# A nanobody against the antiterminator Rof

A phenylalanine on a β-strand marks the middle of this site on Rof, a transcriptional antiterminator from sulfur-oxidizing symbionts. Around it lie other hydrophobic strand residues, an arginine and loops bearing aspartates. The structures here were computed, and every outcome is a prediction of binding from a modelled interface, with nothing measured.

Target sequence, possibly one domain of the protein: MSNYKPVSCDLHSQYELYAMHKTPITIQLRGNTAPLEGIIRDIRIMDNAEFLILSGTSDDENFIRLDTIRQVTPTGDADV

Starting nanobody: QVQLQESGGGLVQAGESLRLSCAASGGTSSIEAMGWFRQAPGKEREFVASILVDTRTSYAMDFVKGRFTISRDNSKNTLYLQMNSLKPEDTAVYYCAASDLAVIGPRKSYYAYWGQGTQVTVSS

Predicted structure:
């Protein structure tokens, strides 16, 4: 059994909205690592933990366990 | 410094099996995920499968699903790829890769460490 703790319903809903609108997003993982960029394709349950499916420009779907994410923000796509 | 060494490649007939191994050494405590890629002559390196170190959650591409199984022995820092029902199109150099990101899947830039590769040749 994994030690996964589900994220809040508010965060889950926010990730689903990003996925529905195909919002380009930037993910900061816990720890001091470079941010990851892409589109959220879906949220999937694997081995009793939730994973964010991050899509790049082609067939490069990557899986990120939700509890390892520090923050998800829209990538700077607004006109300023 | 993390180092990866693959072994177990060779020449086999179509329909046979091989088991690849990848021994990790050096600063292995930073490794969060490991995976296998392959490269046929004249083609780009393509993702096969990867696995998270701590939960052993794994992901594999559809073209090998049901035939290849990825696994890891954490006590030996050794990654395995069991390849069953091999086909000539599986002929490639197979590379072990490791990441300091808790991310599995195909994006090569997420993998910071790479082995030298082991040749798998499947004859018809």
């Amino acid at each position: 059994m994994s030690n996964y703790k589900p994220v809040s319903c508010d965060l889950h809903s926010q990730y689903e909205l990003y996925a529905m609108h195909k919002t380009p997003i930037t993910i900061q993982l816990r720890g001091n690592t470079a941010p990851l960029e892409g589109i959220i394709r879906d949220i999937r349950i694997m081995d009793n933990a939730e994973f964010l499916i991050l899509s790049g420009t082609s067939d490069d779907e990557n899986f990120i366990r939700l509890d390892t994410i520090r923050q998800v923000t829209p990538t700077g796509d607004a006109d300023v | 410094q993390v180092q990866l060494q693959e072994s177990g490649g060779g020449l086999v007939q179509a329909g046979e099996s091989l088991r690849l191994s990848c021994a990790a050494s050096g600063g292995t405590s930073s490794i969060e995920a490991m995976g296998w890629f392959r490269q046929a002559p004249g083609k780009e390196r393509e993702f096969v499968a990867s696995i998270l170190v701590d939960t052993r959650t794994s992901y594999a591409m559809d073209f090998v699903k049901g035939r290849f199984t990825i696994s890891r022995d954490n006590s030996k820092n050794t990654l395995y790829l069991q390849m069953n029902s091999l086909k000539p199109e599986d002929t490639a150099v197979y590379y072990c890769a490791a990441s300091d990101l808790a991310v599995i899947g195909p994006r090569k830039s997420y993998y910071a460490y790479w082995g030298q590769g082991t040749q798998v040749t499947v004859s018809s």

Numbering runs sequentially along each chain, without an antibody scheme. That central phenylalanine was target Phe63. The starting binder's CDR2 lay over target Met46, Phe51 and Phe63, while its CDR3 ran along target Asp60 to Ile64 and reached Leu29, Thr33 and Leu36. Every replacement below was in the binder, made on the best design so far and compared with it.

## CDR3 near target Leu29 and Asp60

Trial 1 combined Leu101→Phe and Val103→Leu, and the modelled interaction got weaker. Leu101 had rested against target Leu29 and Thr33, and Val103 against target Asn62 and Ile64. The variant could not be placed reliably. Both side chains grew, so crowding was plausible, but neither could be singled out.

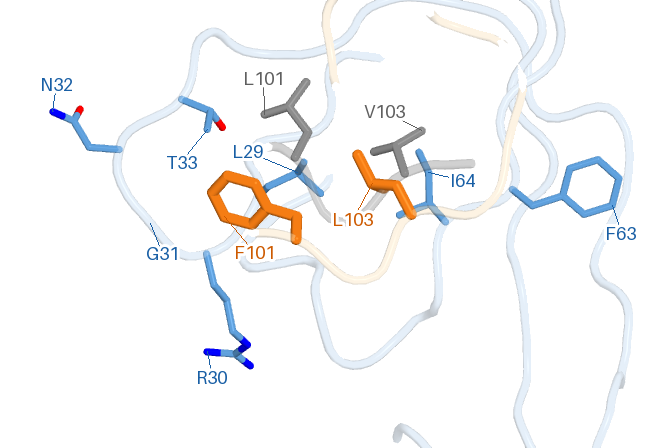
Leu101→Phe and Val103→Leu near target Leu29, Thr33, Phe63 and Ile64, with old side chains gray, new ones orange and target residues blue. Here and below, any dashes link polar atoms that lie close in one sampled model; the description keeps to bonds found in a majority of the models.

In trial 2, Leu101→Ile was expected to enhance affinity. Isoleucine kept the contacts with target Leu29 and Thr33 and added target Leu36. It is the same size as leucine but branches nearer the backbone, a shape that apparently suited this hydrophobic patch. The gain came even though binder Ile104 and Gly105 lost their backbone hydrogen bonds to target Asn62. Ile101 was carried forward.

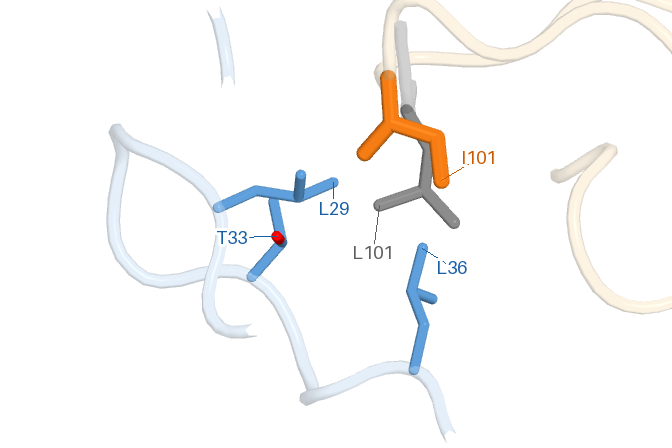
Leu101→Ile beside target Leu29, Thr33 and Leu36.

Arg107→Lys, in trial 3, was strongly disfavored by the calculation. The arginine had formed a salt bridge with target Asp60 and, through its backbone, a hydrogen bond to target Asn62. With lysine, no dependable binding arrangement emerged. Since the positive charge remained, the longer reach or flat guanidinium group of arginine probably mattered.

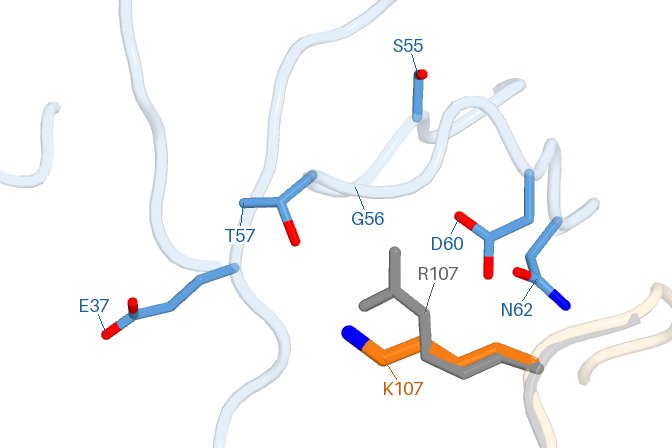
Arg107→Lys with target Glu37, Asp60 and Asn62.

## CDR2 and CDR3 across the target's strands

Trial 4 made Thr57→Ser in CDR2, which was expected to reduce affinity. Threonine had touched target Met46, Asp47 and Phe51 and hydrogen-bonded to Asp47. Serine kept only the Phe51 contact, and new packing of binder Thr55 against target Arg65 did not compensate. Threonine's methyl group may both have filled space and held the hydroxyl toward the aspartate.

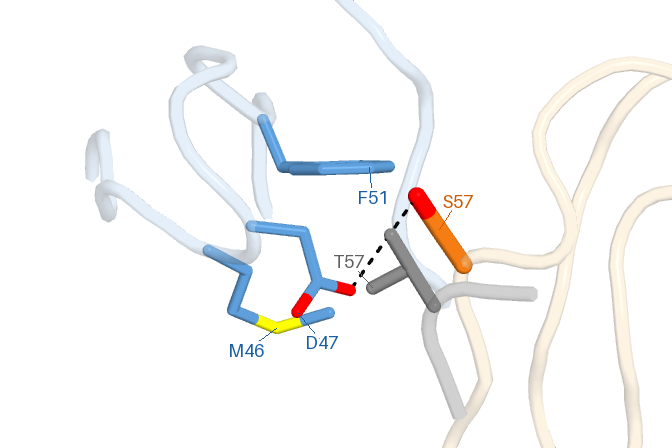
Thr57→Ser beside target Met46, Asp47 and Phe51.

With Asp54→Asn in trial 5, the modelled interaction got much weaker. In the best design so far, this CDR2 aspartate only grazed target Met1, which hardly explained why the variant's placement became uncertain. In the starting model, however, it had formed a salt bridge with target Arg65, so its negative charge may still have counted.

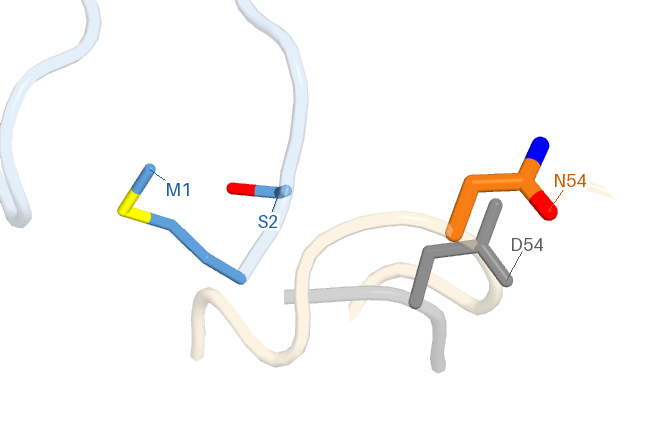
Asp54→Asn near target Met1 and Ser2.

Trial 6 paired Val103→Pro with Pro106→Thr, and the calculation heavily disfavored the result. Val103 had leaned on target Ile64, and Pro106 on target Asp60 and Glu61. No convincing complex was found. Adding a proline at one position and removing it at another could have reshaped CDR3, though their separate effects were unknown.

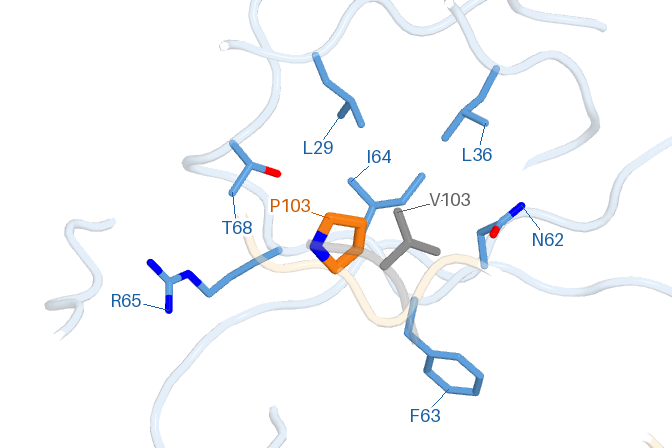
Val103→Pro near target Asn62, Phe63 and Ile64.

Thr57→Ile, in trial 7, was expected to reduce affinity sharply. Isoleucine kept threonine's branching but had no hydroxyl for target Asp47 and brought more bulk toward target Met46 and Phe51. The model did not settle on a complex. Together with the serine result, this suggested that the position needed both the hydroxyl and the compact, branched shape.

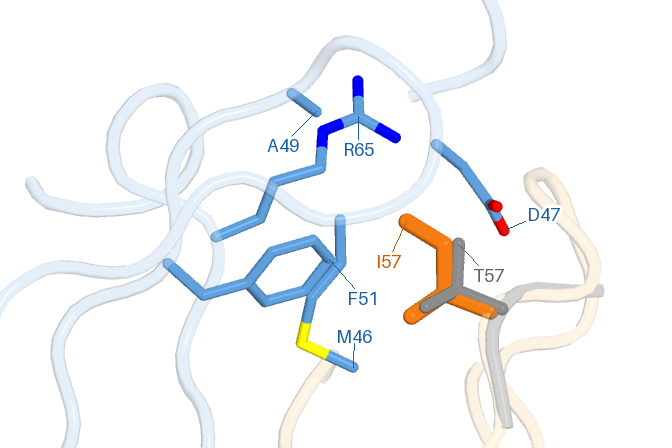
Thr57→Ile laid onto the earlier design's pose, with target Met46, Asp47 and Phe51.

In trial 8, Ala102→Met and Pro106→Ile together made the modelled interaction far weaker. Ala102 had only brushed target Phe63, Ile64 and Thr68, while Pro106 lay against target Asp60 and Glu61. The new contacts could not be read with confidence. Methionine may have been too long, or the loop may have needed its proline.

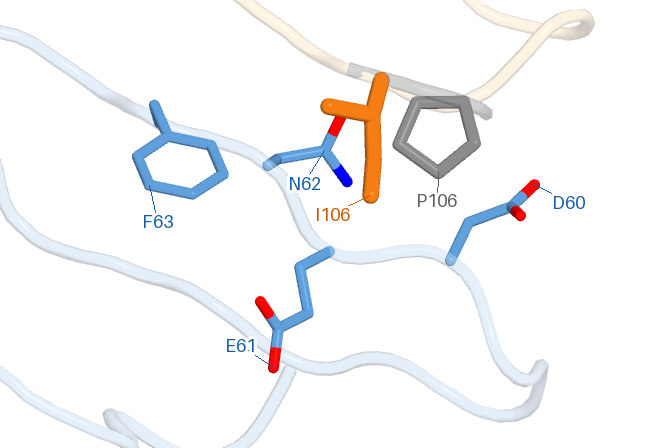
Pro106→Ile beside target Asp60, Glu61, Asn62 and Phe63.

Trial 9 introduced Ile104→Pro and Tyr110→Val, a pair the calculation strongly disfavored. Ile104 had packed against target Phe63 and shared a main-chain hydrogen bond with it, and Tyr110 had covered target Leu36 and Asn62. The variant had no reliable placement. Proline lacks a backbone NH and fits strand pairing poorly, while valine has much less reach than tyrosine, so either could have been responsible.

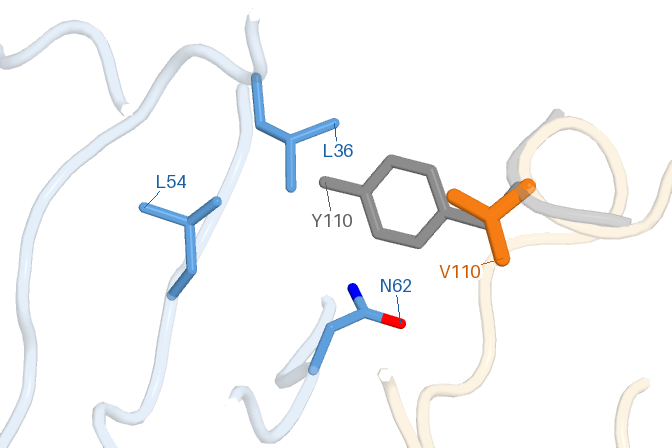
Tyr110→Val laid onto the earlier design's pose, with target Leu36, Leu54 and Asn62.

Gly105→Asn and Arg107→Ser came together in trial 10 and were expected to reduce affinity greatly. Gly105 had made only glancing contact with target Glu61 and Asn62, and Arg107 had supplied the salt bridge to target Asp60. The variant's position was unresolved. Serine could not form that bridge, but losing glycine's backbone freedom may also have contributed.

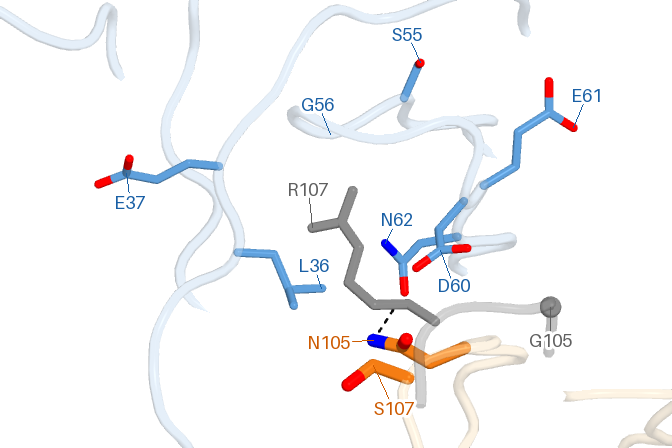
Gly105→Asn and Arg107→Ser near target Asp60, Glu61 and Asn62.

For Leu52→Pro in trial 11, the modelled interaction weakened greatly. Leucine, at the start of CDR2, had rested on the ring of target Phe51. The proline variant gave no trustworthy complex, perhaps because it both shortened that hydrophobic contact and distorted the backbone leading into the loop.

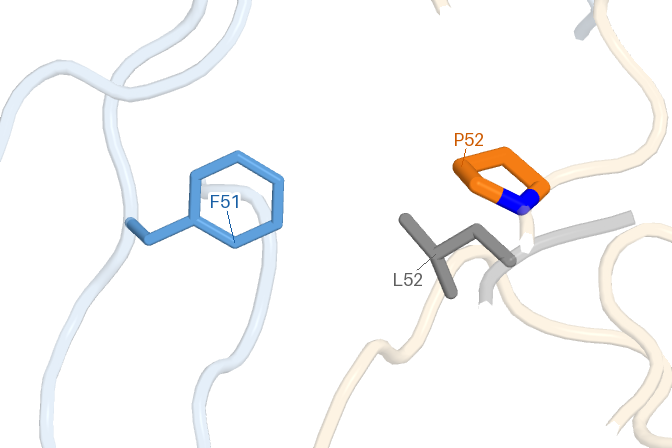
Leu52→Pro beside target Phe51.

Trial 12 made Thr55→Phe and Val103→Phe, and the pair was strongly disfavored by the calculation. Thr55 had skimmed target Arg65, and Val103 had sat against target Ile64. With rings at both positions, the binder could not be placed with confidence. This was another loss involving Val103, but that residue was never replaced alone.

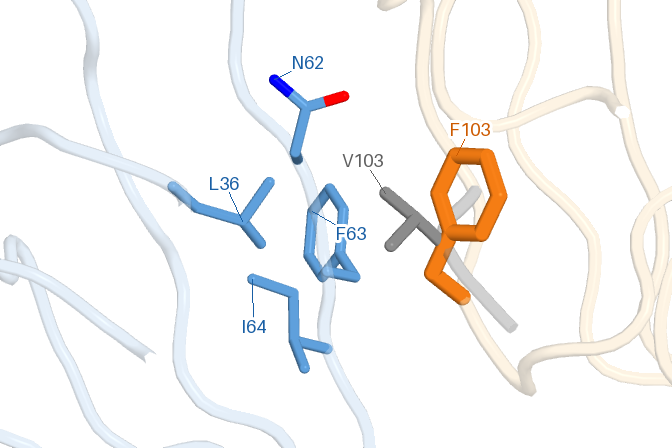
Val103→Phe near target Leu36, Asn62, Phe63 and Ile64.

## The patch between target Leu29 and Thr68

Trial 13 made Ile101→Phe by itself, and it was expected to reduce affinity by a wide margin. Isoleucine had fitted against target Leu29, Thr33 and Leu36, whereas phenylalanine left the complex uncertain. The rigid ring was probably too large for a spot that accommodated leucine and isoleucine, which may also account for the loss in trial 1.

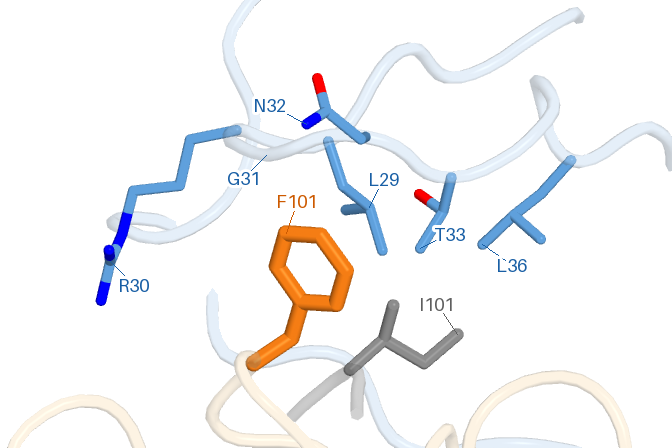
Ile101→Phe near target Leu29, Thr33 and Leu36.

In trial 14, Ala102→Pro was favored by the calculation. Alanine's light touches on target Phe63, Ile64 and Thr68 gave way to firm packing against Thr68, which lies in a helix. Proline added a little nonpolar surface and may also have steadied CDR3 in its bound shape. Pro102 joined Ile101 in the best design so far.

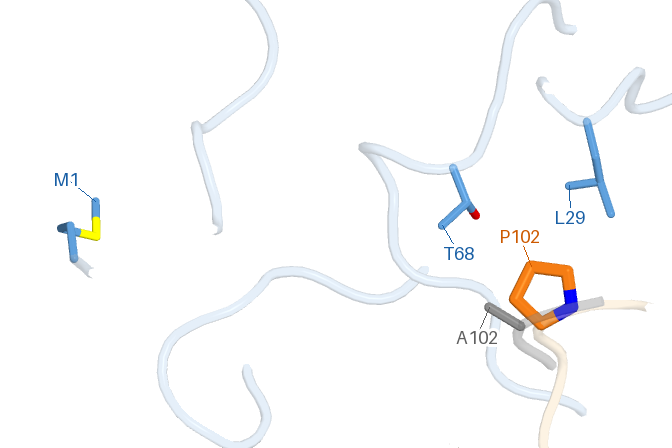
Ala102→Pro with target Met1, Leu29 and Thr68.

## CDR2 near target Phe63 and Met46

Tyr59→Leu, in trial 15, left the modelled interaction about the same. Leucine lay against target Phe63 as tyrosine had, and binder Val103 regained contact with target Asn62. A hydrophobic side chain seemed sufficient here, without a ring or hydroxyl. The replacement was not adopted at this point.

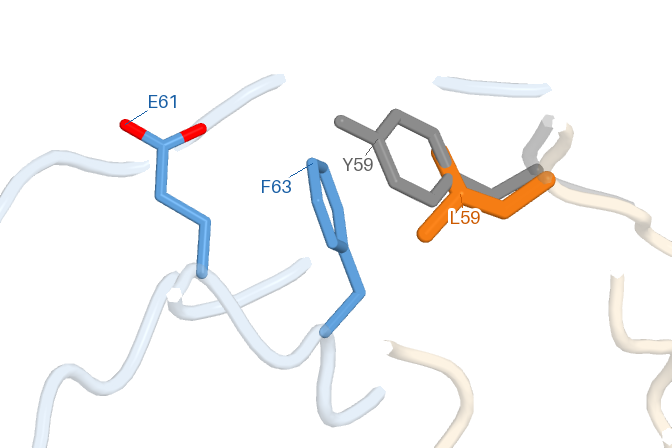
Tyr59→Leu beside target Glu61 and Phe63.

Trial 16 combined Arg56→Gly with Tyr59→Leu, and the modelled interaction got stronger. Leu59 again took tyrosine's place against target Phe63, and neither arginine nor glycine at position 56 made lasting contact with the target. Because Leu59 alone had been neutral, the gain pointed to Gly56, by itself or together with Leu59. The contacts did not explain it, although glycine may have eased the CDR2 turn. Both replacements were kept.

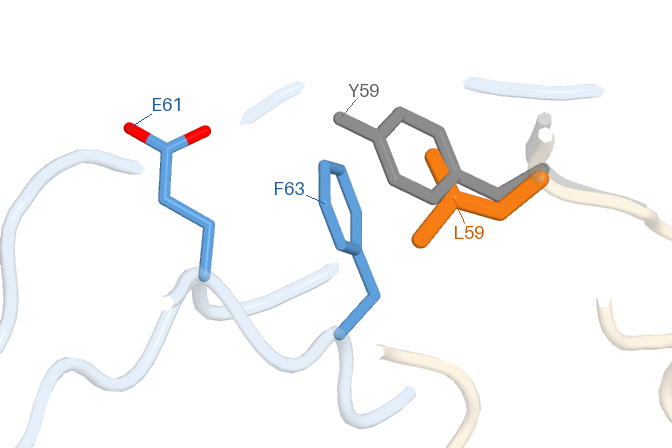
Tyr59→Leu in the paired variant, with target Glu61 and Phe63.

In trial 17, Ser58→Ala was expected to leave affinity essentially unchanged. Both side chains made only slight contact with target Met46, so the hydroxyl apparently did little at the interface. Ser58 stayed.

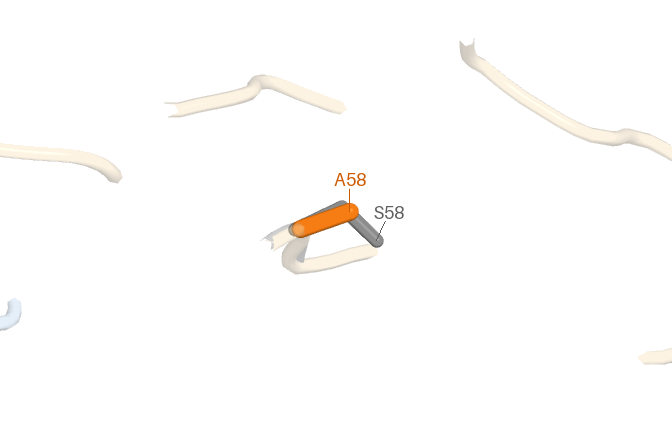
Ser58→Ala, with no target residue close enough to be drawn.

## The interface as a whole

The best design overall came from trial 16 and carried Arg56→Gly, Tyr59→Leu, Leu101→Ile and Ala102→Pro. Its predicted binding was far stronger than that of the starting nanobody. The interface was modelled with confidence and included the salt bridge between binder Asp54 and target Arg65.

Final nanobody: QVQLQESGGGLVQAGESLRLSCAASGGTSSIEAMGWFRQAPGKEREFVASILVDTGTSLAMDFVKGRFTISRDNSKNTLYLQMNSLKPEDTAVYYCAASDIPVIGPRKSYYAYWGQGTQVTVSS

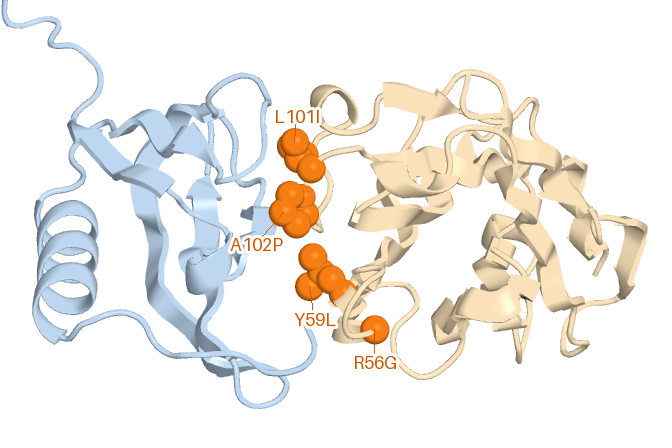
The whole final complex, with the target pale blue, the binder pale orange and side chains that differ from the start as orange spheres.

In CDR3, the predictions favored a branched aliphatic residue, isoleucine over leucine, at binder position 101 against target Leu29, Thr33 and Leu36. They also favored proline at 102 against target Thr68 and arginine at 107 for target Asp60. Binder Val103, Ile104, Gly105, Pro106 and Tyr110 lined the target's Asp60 to Ile64 stretch, with Ile104 pairing to the backbone of Phe63. These were replaced only in pairs, all disfavored, so their individual importance remained uncertain.

In CDR2, the predictions favored leucine at binder position 52 on target Phe51, aspartate at 54 near target Arg65, and threonine at 57 for target Met46, Asp47 and Phe51. Position 59 accepted tyrosine or leucine against target Phe63, glycine at 56 was favored alongside Leu59, and position 58 tolerated serine or alanine.

The predictions argued against phenylalanine at binder position 101, proline at 52, and even close substitutes at the polar contacts: asparagine at 54, serine or isoleucine at 57, and lysine at 107. Overall, they favored compact hydrophobic side chains fitted around those polar residues.